# Reading a VH/VL interface on a helix-turn-helix protein, substitution by substitution

The surface in question is the start of the target's chain, a mostly greasy stretch that runs into its first helix, together with one face of a later helix and the tail that follows it. The target is a helix-turn-helix protein, possibly one domain of a longer one, and the binder is an antibody Fv that covers this surface with both chains.

Target sequence: MPDVNLPAYPLLEQILKLKGFSLQPMYSNREVAEIFGVSIRAIQDRIKRGGLTPRNLPGRARFLPLDLEQFLANSLKTIR

Starting VH and VL: VH: EVQLVQSGAEVKKPGASVKVSCKASGYTFTYDTMHWVRQAPGQGLEWMGRIAANSGTTNYAQKFQGRVTMTRDTSISTAYMELSRLRSDDTAVYYCARGWTFYWGQGTLVTVSS VL: QSVLTQPPSVSEAPRQRVTISCSGSSSSSLINFIHWYQQLPGKAPKLLIYYAMLRPAGVSDRFSGSKSGTSASLAISGLQSEDEADYYCAAIDFSRLYVVFGGGTKLTVL

The predicted pose of the binder on its target:
Amino acid sequence: MPDVNLPAYPLLEQILKLKGFSLQPMYSNREVAEIFGVSIRAIQDRIKRGGLTPRNLPGRARFLPLDLEQFLANSLKTIR
Amino acid sequence: EVQLVQSGAEVKKPGASVKVSCKASGYTFTYDTMHWVRQAPGQGLEWMGRIAANSGTTNYAQKFQGRVTMTRDTSISTAYMELSRLRSDDTAVYYCARGWTFYWGQGTLVTVSS
Amino acid sequence: QSVLTQPPSVSEAPRQRVTISCSGSSSSSLINFIHWYQQLPGKAPKLLIYYAMLRPAGVSDRFSGSKSGTSASLAISGLQSEDEADYYCAAIDFSRLYVVFGGGTKLTVL
Repeated sequence: MPDVNLPAYPLLEQILKLKGFSLQPMYSNREVAEIFGVSIRAIQDRIKRGGLTPRNLPGRARFLPLDLEQFLANSLKTIR
Repeated sequence: EVQLVQSGAEVKKPGASVKVSCKASGYTFTYDTMHWVRQAPGQGLEWMGRIAANSGTTNYAQKFQGRVTMTRDTSISTAYMELSRLRSDDTAVYYCARGWTFYWGQGTLVTVSS
Repeated sequence: QSVLTQPPSVSEAPRQRVTISCSGSSSSSLINFIHWYQQLPGKAPKLLIYYAMLRPAGVSDRFSGSKSGTSASLAISGLQSEDEADYYCAAIDFSRLYVVFGGGTKLTVL
């Protein structure tokens, strides 16, 4: 069986690739909303509910790629 | 194609240090984390710690805190793990592994004997 | 601190199905971050399953992962002699940036 190699953030990078975006070192709320295809309000709601935890980062950045990957992995549904 | 090529096998005496290298190619080294995991003969996998290649930030397993140092040289895409004050139960194969889903290097046997 | 428990060994006849469990006190909070690895004799481990249930491209669909409560499982169907290996689960704690491996399971194909 050949070795399998995944990108650094498999779930996030799959979405980025489909949308034609590059991996960035940091993300703002607006950028996360664009990547996930949701409103900024939806991102703010997830922050309030504790699903996304913003960081104190430079400028408008609030998230690292690993934060988004963790959120996506926790969002995988259990199918009956 | 992604490759992780580790330095060759080493034989050390108790009390010495060892530094294992892991040269990466085929991906953007600075976007990822490098883990170090060891496996004593006939035993399971034991996580030692990781280094973020971009910042050099490290997290070590408590068992190795104070004896392990992880570094990297971004100019040659190479990660290093140094283990000091070696003892015979440090005899193991030492692996580097890329990313949080772990793509493994070939392993480096370190033998510690008197 | 965190411990992941796997059976030390399992065995089954060719073409049959086997499951390997992975459970621990912290696995409920980390259940979505369980990965599975195959280690053939004398080789480095290789990824089979990530995030409990996802299979990377290139890994046979004979391998599947599942989760229930605080436990994750690896299932291998259509057993072949090439499947004789050690199998490890690992849990990733993204908040503490820490990794725990299970003790490993030796699979014997009878």

Residues are numbered sequentially along each chain. H: and L: mark the binder's heavy and light chains; target residues are labelled as such. Structures and outcomes alike were computed, not measured: binding was judged from modelled complexes and how well their interfaces scored. Whether any of these designs really binds is unknown.

In the starting model, H:R98 hydrogen-bonded to target N5 and to the backbone of target L6, while H:Y103 lay against target D3, V4 and N5. On the light chain, L:Y51 packed on target L11, E69 and A73 and hydrogen-bonded to E69. L:F33 and L:F94 covered the later helix around target Q70.

## 1. H:R98V, L:L54V and L:S95D

There was reason to expect that H:R98V, L:L54V and L:S95D together made binding to the target much weaker. In the parent sequence, H:R98 made its two hydrogen bonds and touched target P7, L:L54 packed on target L76, and L:S95 only grazed target Q70. The mutant's predicted placement was too uncertain to read new contacts from. Valine cannot replace arginine's side-chain hydrogen bonds, which may have contributed, but the three changes were not separated. The parent sequence stayed as it was.

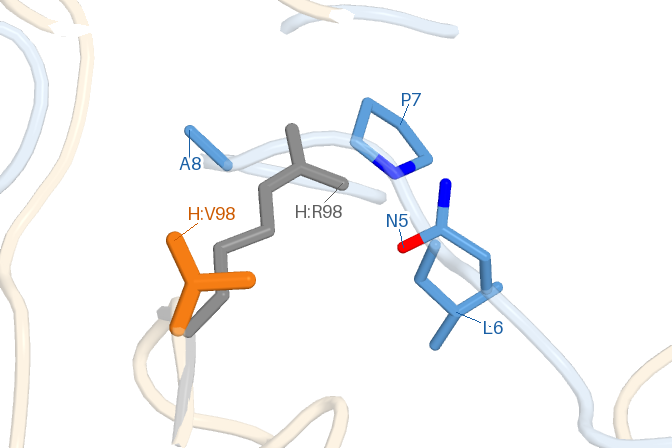
Close-up of H:R98V laid onto the earlier design's pose, with the old side chain in gray, the new one in orange and target residues N5, L6, P7 and A8 in blue. These views use one predicted model apiece and draw its polar contacts as dashes; the discussion ignores those that don't recur across predictions.

## 2. L:F33L and L:M53L

The L:F33L and L:M53L variant showed improved predicted binding to the target. L:F33 had packed on target Q70, A73 and N74; L:L33 kept only Q70. L:L53 lightly touched target L76, K77 and T78, where L:M53 had reached only K77. Elsewhere, L:F94 picked up target L66 and H:Y31 let go of target L23. This mix of gains and losses doesn't explain the improvement, nor does it show which substitution mattered. Both became part of the parent sequence.

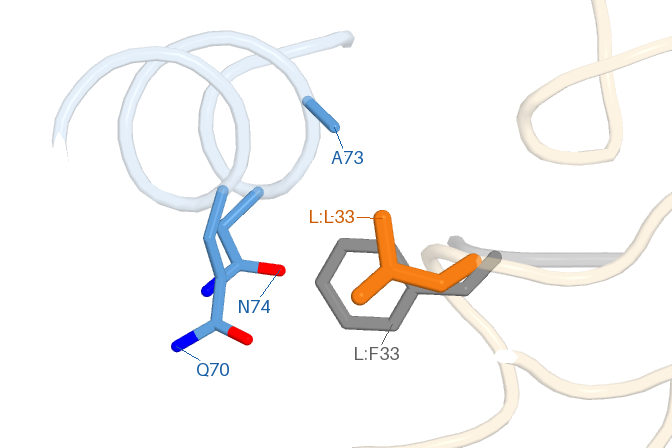
Close-up of L:F33L with target residues Q70, A73 and N74.

## 3. H:R98K

For H:R98K, binding to the target was predicted to be higher. Lysine kept both of arginine's hydrogen bonds, to target N5 and to the backbone of target L6, and L:L53 now packed on target L76. Both side chains are long and positively charged, so the preserved bonds make sense. Why lysine should be better than arginine is not evident from the contacts. As the only change, it gets the credit, and it was carried forward.

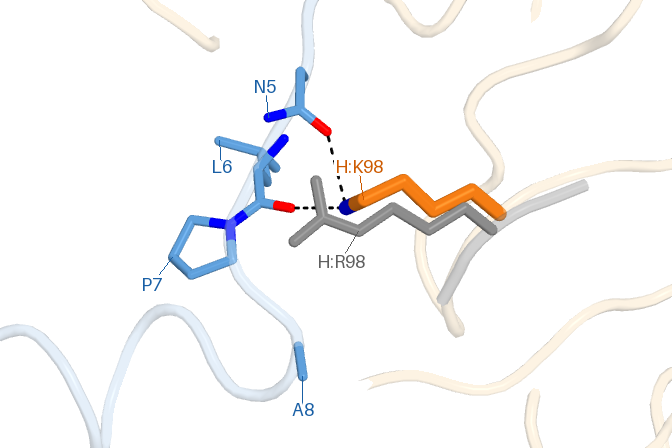
Close-up of H:R98K with target residues N5, L6, P7 and A8.

## 4. H:Y103R and L:I92S

There was reason to expect that H:Y103R with L:I92S made binding to the target neither stronger nor weaker. H:Y103 had packed on target D3, V4 and N5. H:R103 kept only D3, but formed a salt bridge with it. L:I92 had no steady contact with the target, and neither did its serine replacement. One reading is that the new charge pairing offset the lost packing. The parent sequence was retained.

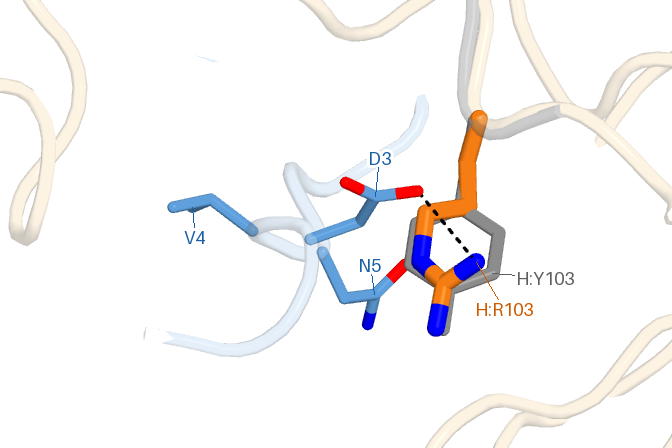
Close-up of H:Y103R, from the mutant that also carried L:I92S, with target residues D3, V4 and N5.

## 5. H:Y103R alone

The H:Y103R variant showed essentially unchanged predicted binding to the target. Arginine again packed on target D3 and lost V4 and N5, but this time no salt bridge appeared in the model. The result was level all the same, so the salt bridge cannot be what keeps arginine acceptable here. The parent sequence kept its tyrosine.

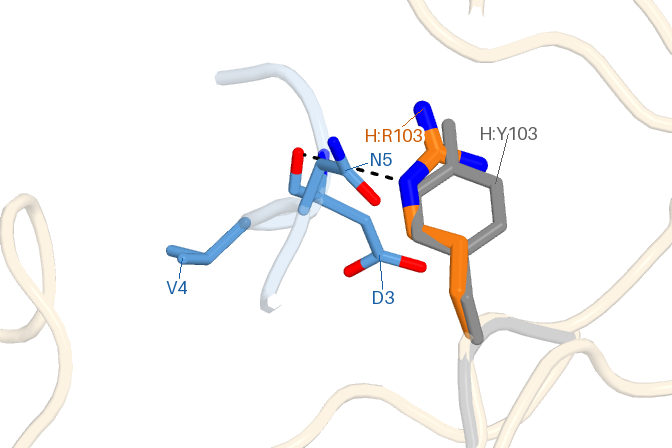
Close-up of H:Y103R as a single substitution, with target residues D3, V4 and N5.

## 6. H:A52N and H:F102G

For H:A52N with H:F102G, binding to the target was predicted to be much lower. Neither position touched the target before or after; the only recorded loss was the packing of neighbouring H:Y103 on target N5. Glycine is flexible and has no side chain, so H:F102G may have unsettled the CDR-H3 loop from within. That is an inference, since direct contacts don't account for so large a drop. Neither substitution was kept.

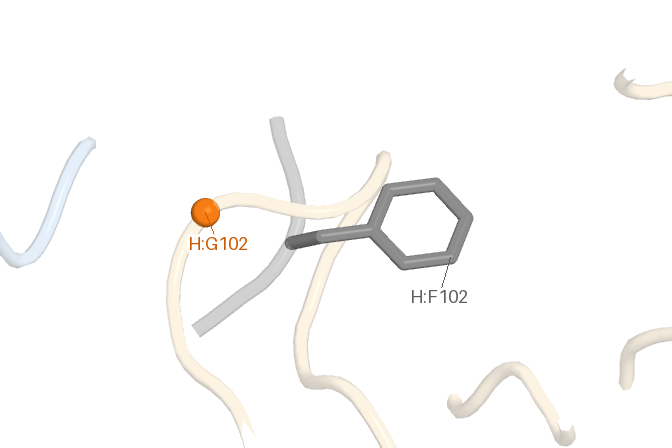
Close-up of H:F102G, where no target residue is close enough to be drawn.

## 7. H:A52N and H:Y103R

There was reason to expect that H:A52N with H:Y103R left binding to the target neither stronger nor weaker. H:N52 still made no steady contact. H:R103 packed on target D3 and formed the salt bridge again, while tyrosine's packing on V4 and N5 was lost. Since H:A52N was tolerated here, H:F102G becomes the likelier culprit in the previous mutant, though it was never tested alone. The parent sequence did not change.

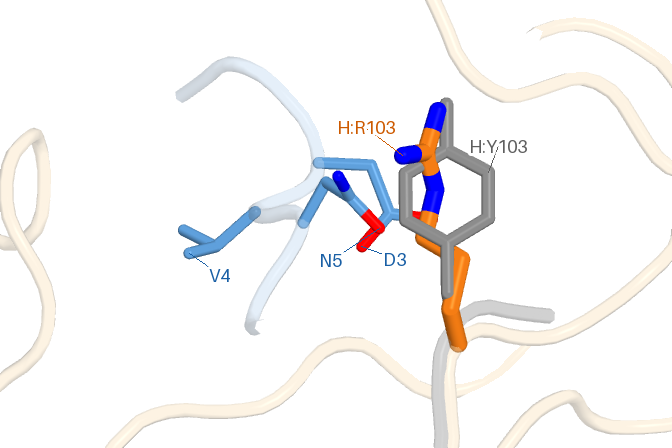
Close-up of H:Y103R, from the mutant that also carried H:A52N, with target residues D3, V4 and N5.

## 8. H:K98R and L:L33K

The H:K98R and L:L33K variant showed greatly reduced predicted binding to the target. H:R98 retained both hydrogen bonds. L:L33 had packed on target Q70, whereas L:K33 merely brushed Q70 and N74. Swapping a greasy side chain for a charged one may have weakened this patch, but the return to arginine was made at the same time, so the blame cannot be assigned. Both substitutions were dropped.

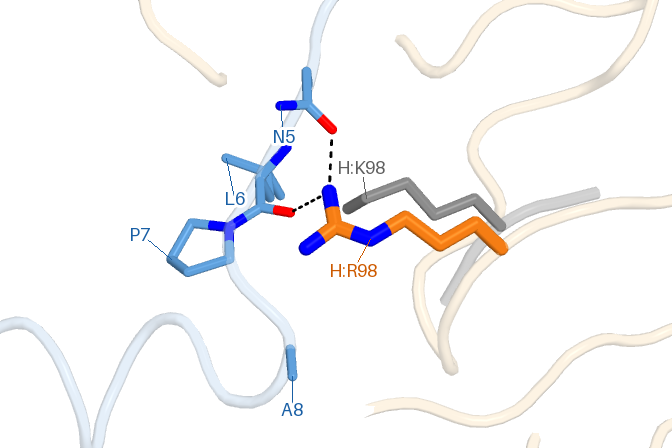
Close-up of H:K98R with target residues N5, L6, P7 and A8.

## 9. L:S29K, L:I34L and L:Y98R

For L:S29K, L:I34L and L:Y98R, binding to the target was predicted to be higher. L:K29 lightly touched target Q70 and N74, where serine had met only N74. Positions L:34 and L:98 had no steady target contact in either version. L:L33 also gained packing on target A73. These are small changes, and they don't reveal which substitution helped. All three entered the parent sequence.

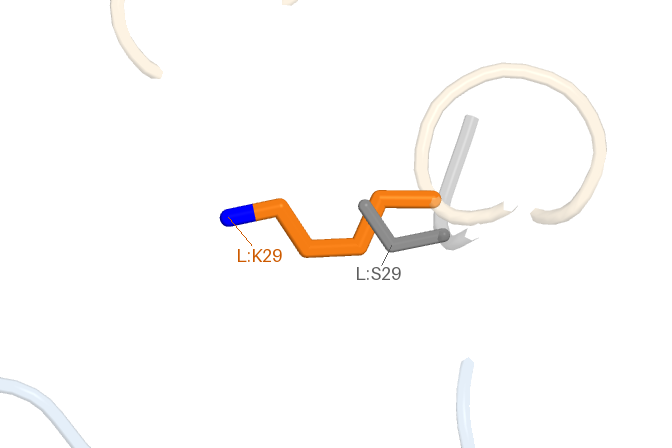
Close-up of L:S29K, where no target residue is close enough to be drawn.

## 10. H:T101K, L:K29R and L:F94I

There was reason to expect that H:T101K, L:K29R and L:F94I together made binding to the target much weaker. In the parent sequence, H:T101 packed on target L6, L:K29 touched Q70 and N74 lightly, and L:F94 packed on L66, E69 and Q70. The mutant had no dependable predicted placement, so its contacts cannot be compared. Placing a charged lysine near target L6 is one plausible problem among three untested ones. The parent sequence stood.

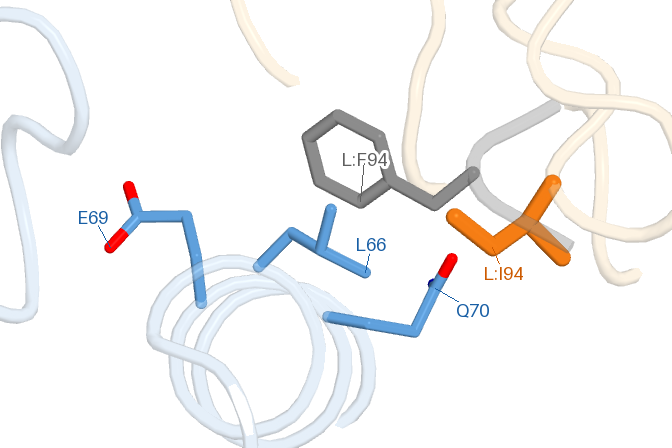
Close-up of L:F94I laid onto the earlier design's pose, with target residues L66, E69 and Q70.

## 11. H:Y103L and L:F94G

The H:Y103L and L:F94G variant showed improved predicted binding to the target. H:L103 packed on target D3 and N5, where tyrosine had been on V4 and N5. L:G94 gave up the phenyl packing on L66, E69 and Q70, but its backbone hydrogen-bonded to target R55. H:W100 now packed on target Y9 and L66, and H:Y31 on L23, while L:L33 lost A73. Removing the bulky phenylalanine may have made room for the tryptophan at L66, though the two substitutions were not separated. Both were carried forward.

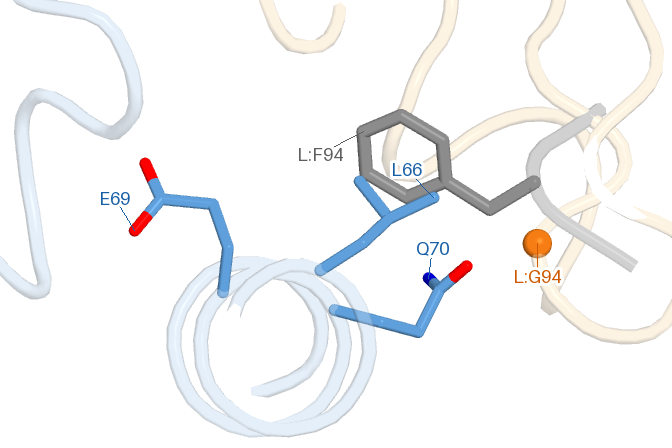
Close-up of L:F94G with target residues L66, E69 and Q70.

## 12. H:D32V and H:W100Y

For H:D32V with H:W100Y, binding to the target was predicted to be much lower. H:V32 still packed on target A8. H:Y100 held on to L66 but lost Y9, consistent with tyrosine being smaller than tryptophan. Further losses were H:K98's hydrogen bond to N5, H:L103's packing on D3 and L:K29's hydrogen bond to the backbone of G50; H:T101 gained P10. The two changes remain entangled, and neither was kept.

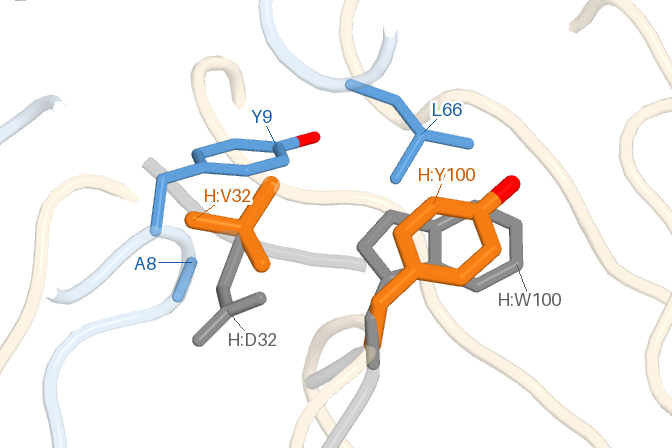
Close-up of H:W100Y and H:D32V with target residues A8, Y9 and L66.

## 13. L:K29S

There was reason to expect that L:K29S made binding to the target neither stronger nor weaker. The lysine side chain's hydrogen bond to the backbone of target G50 disappeared, while the hydrogen bond from the residue's own backbone to target Q70 remained. The lysine's extra bond therefore seems to add little. The parent sequence kept L:K29.

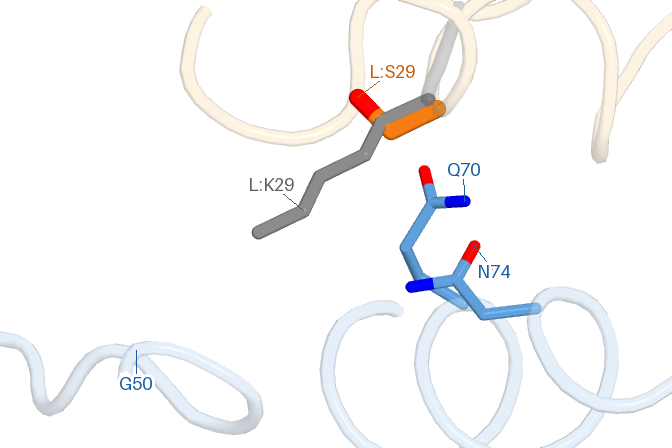
Close-up of L:K29S with target residues G50, Q70 and N74.

## 14. L:Y50F and L:L97S

The L:Y50F and L:L97S variant showed reduced predicted binding to the target. L:F50 packed on target L6 and P10 just as tyrosine had. L:L97 had packed on target L64, but L:S97 only skimmed L66. H:Y31 also lost L23, and L:K29 its backbone hydrogen bond to Q70. A small polar serine is a poor stand-in for leucine beside a greasy residue, which makes L:L97S the likelier cause, without proving it. The parent sequence was unchanged.

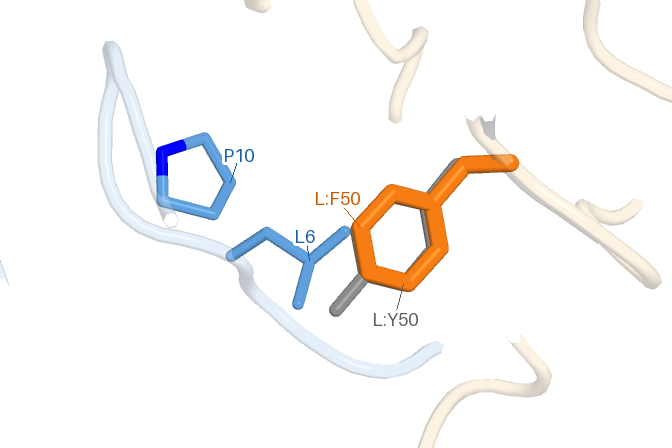
Close-up of L:Y50F with target residues L6 and P10.

## 15. H:K98W and L:K29L

For H:K98W with L:K29L, binding to the target was predicted to be lower. H:W98 made no steady contact, so both lysine hydrogen bonds were gone. L:L29 only grazed target Q70 and N74. H:V2 exchanged its packing on N5 for a backbone hydrogen bond, and contacts from H:L103 to D3 and L:P56 to V4 were lost. Tryptophan lacks lysine's charge and reach, a likely factor, though L:K29L may have contributed. Neither was adopted.

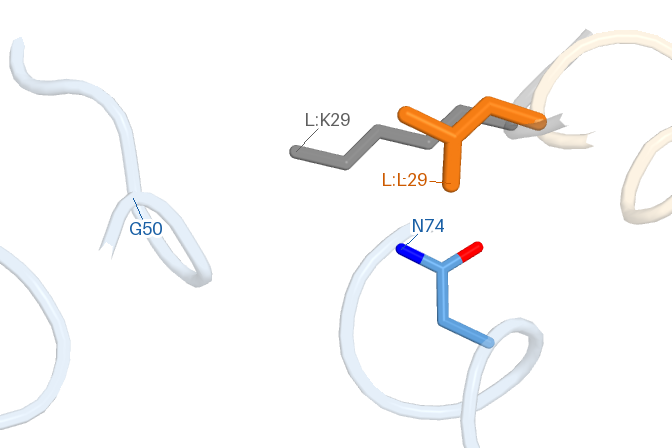
Close-up of L:K29L with target residues G50 and N74.

## 16. L:Y51L and L:I92F

There was reason to expect that L:Y51L with L:I92F made binding to the target much weaker. L:Y51 had packed on target L11, E69, A73 and L76 and hydrogen-bonded to E69; L:I92 had packed on L66. The mutant gave no trustworthy placement to compare. Leucine cannot make tyrosine's side-chain hydrogen bond, which may be part of the story, but L:I92F was not tested separately. The parent sequence stayed in place.

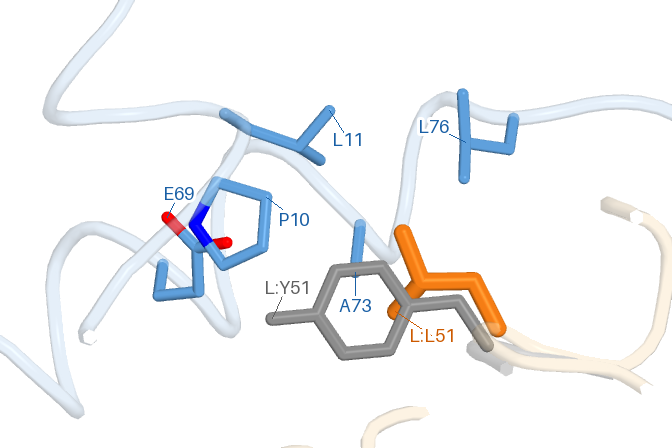
Close-up of L:Y51L laid onto the earlier design's pose, with target residues P10, L11, E69, A73 and L76.

## The best design overall

The overall best was the parent sequence set by H:Y103L and L:F94G, which also carried H:R98K, L:S29K, L:F33L, L:I34L, L:M53L and L:Y98R. Its predicted binding was far better than the starting design's.

Final VH and VL: VH: EVQLVQSGAEVKKPGASVKVSCKASGYTFTYDTMHWVRQAPGQGLEWMGRIAANSGTTNYAQKFQGRVTMTRDTSISTAYMELSRLRSDDTAVYYCAKGWTFLWGQGTLVTVSS VL: QSVLTQPPSVSEAPRQRVTISCSGSSSSKLINLLHWYQQLPGKAPKLLIYYALLRPAGVSDRFSGSKSGTSASLAISGLQSEDEADYYCAAIDGSRLRVVFGGGTKLTVL

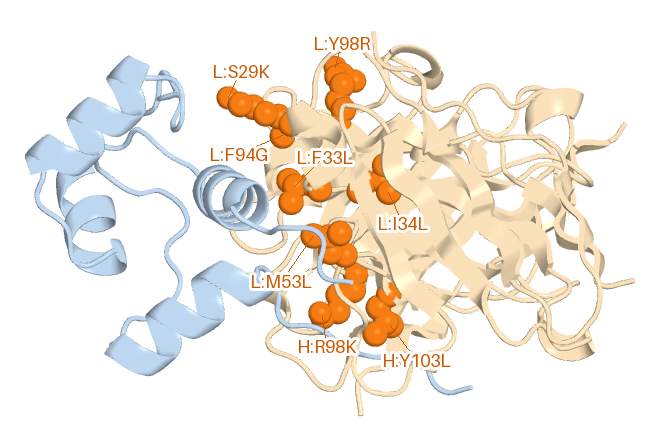
The whole final complex, with the target in pale blue, the binder in pale orange and the side chains that differ from the start as orange spheres.

## What this target wants from a binder

For the start of the target's chain, the predictions favor a long, positively charged residue at H:98 that hydrogen-bonds to target N5 and the backbone of L6. Lysine was preferred over arginine, and the mutants with valine or tryptophan there did worse. H:103 is more forgiving: arginine matched tyrosine, and leucine was in the best design, though it arrived with L:F94G.

For the later helix, they favor keeping L:Y51, which combines packing with a hydrogen bond to target E69, and H:W100 against target Y9 and L66. Leucine suits L:33 and L:97, near target Q70 and L64. Evidence at these four positions comes from paired substitutions, so it is suggestive only. L:29 can be lysine or serine.

Things to avoid, with the same caution, are a charge at L:33, a small polar residue at L:97 and glycine at H:102, which may matter for loop shape even without touching the target. Bulk is not always better: glycine at L:94 was part of the best design.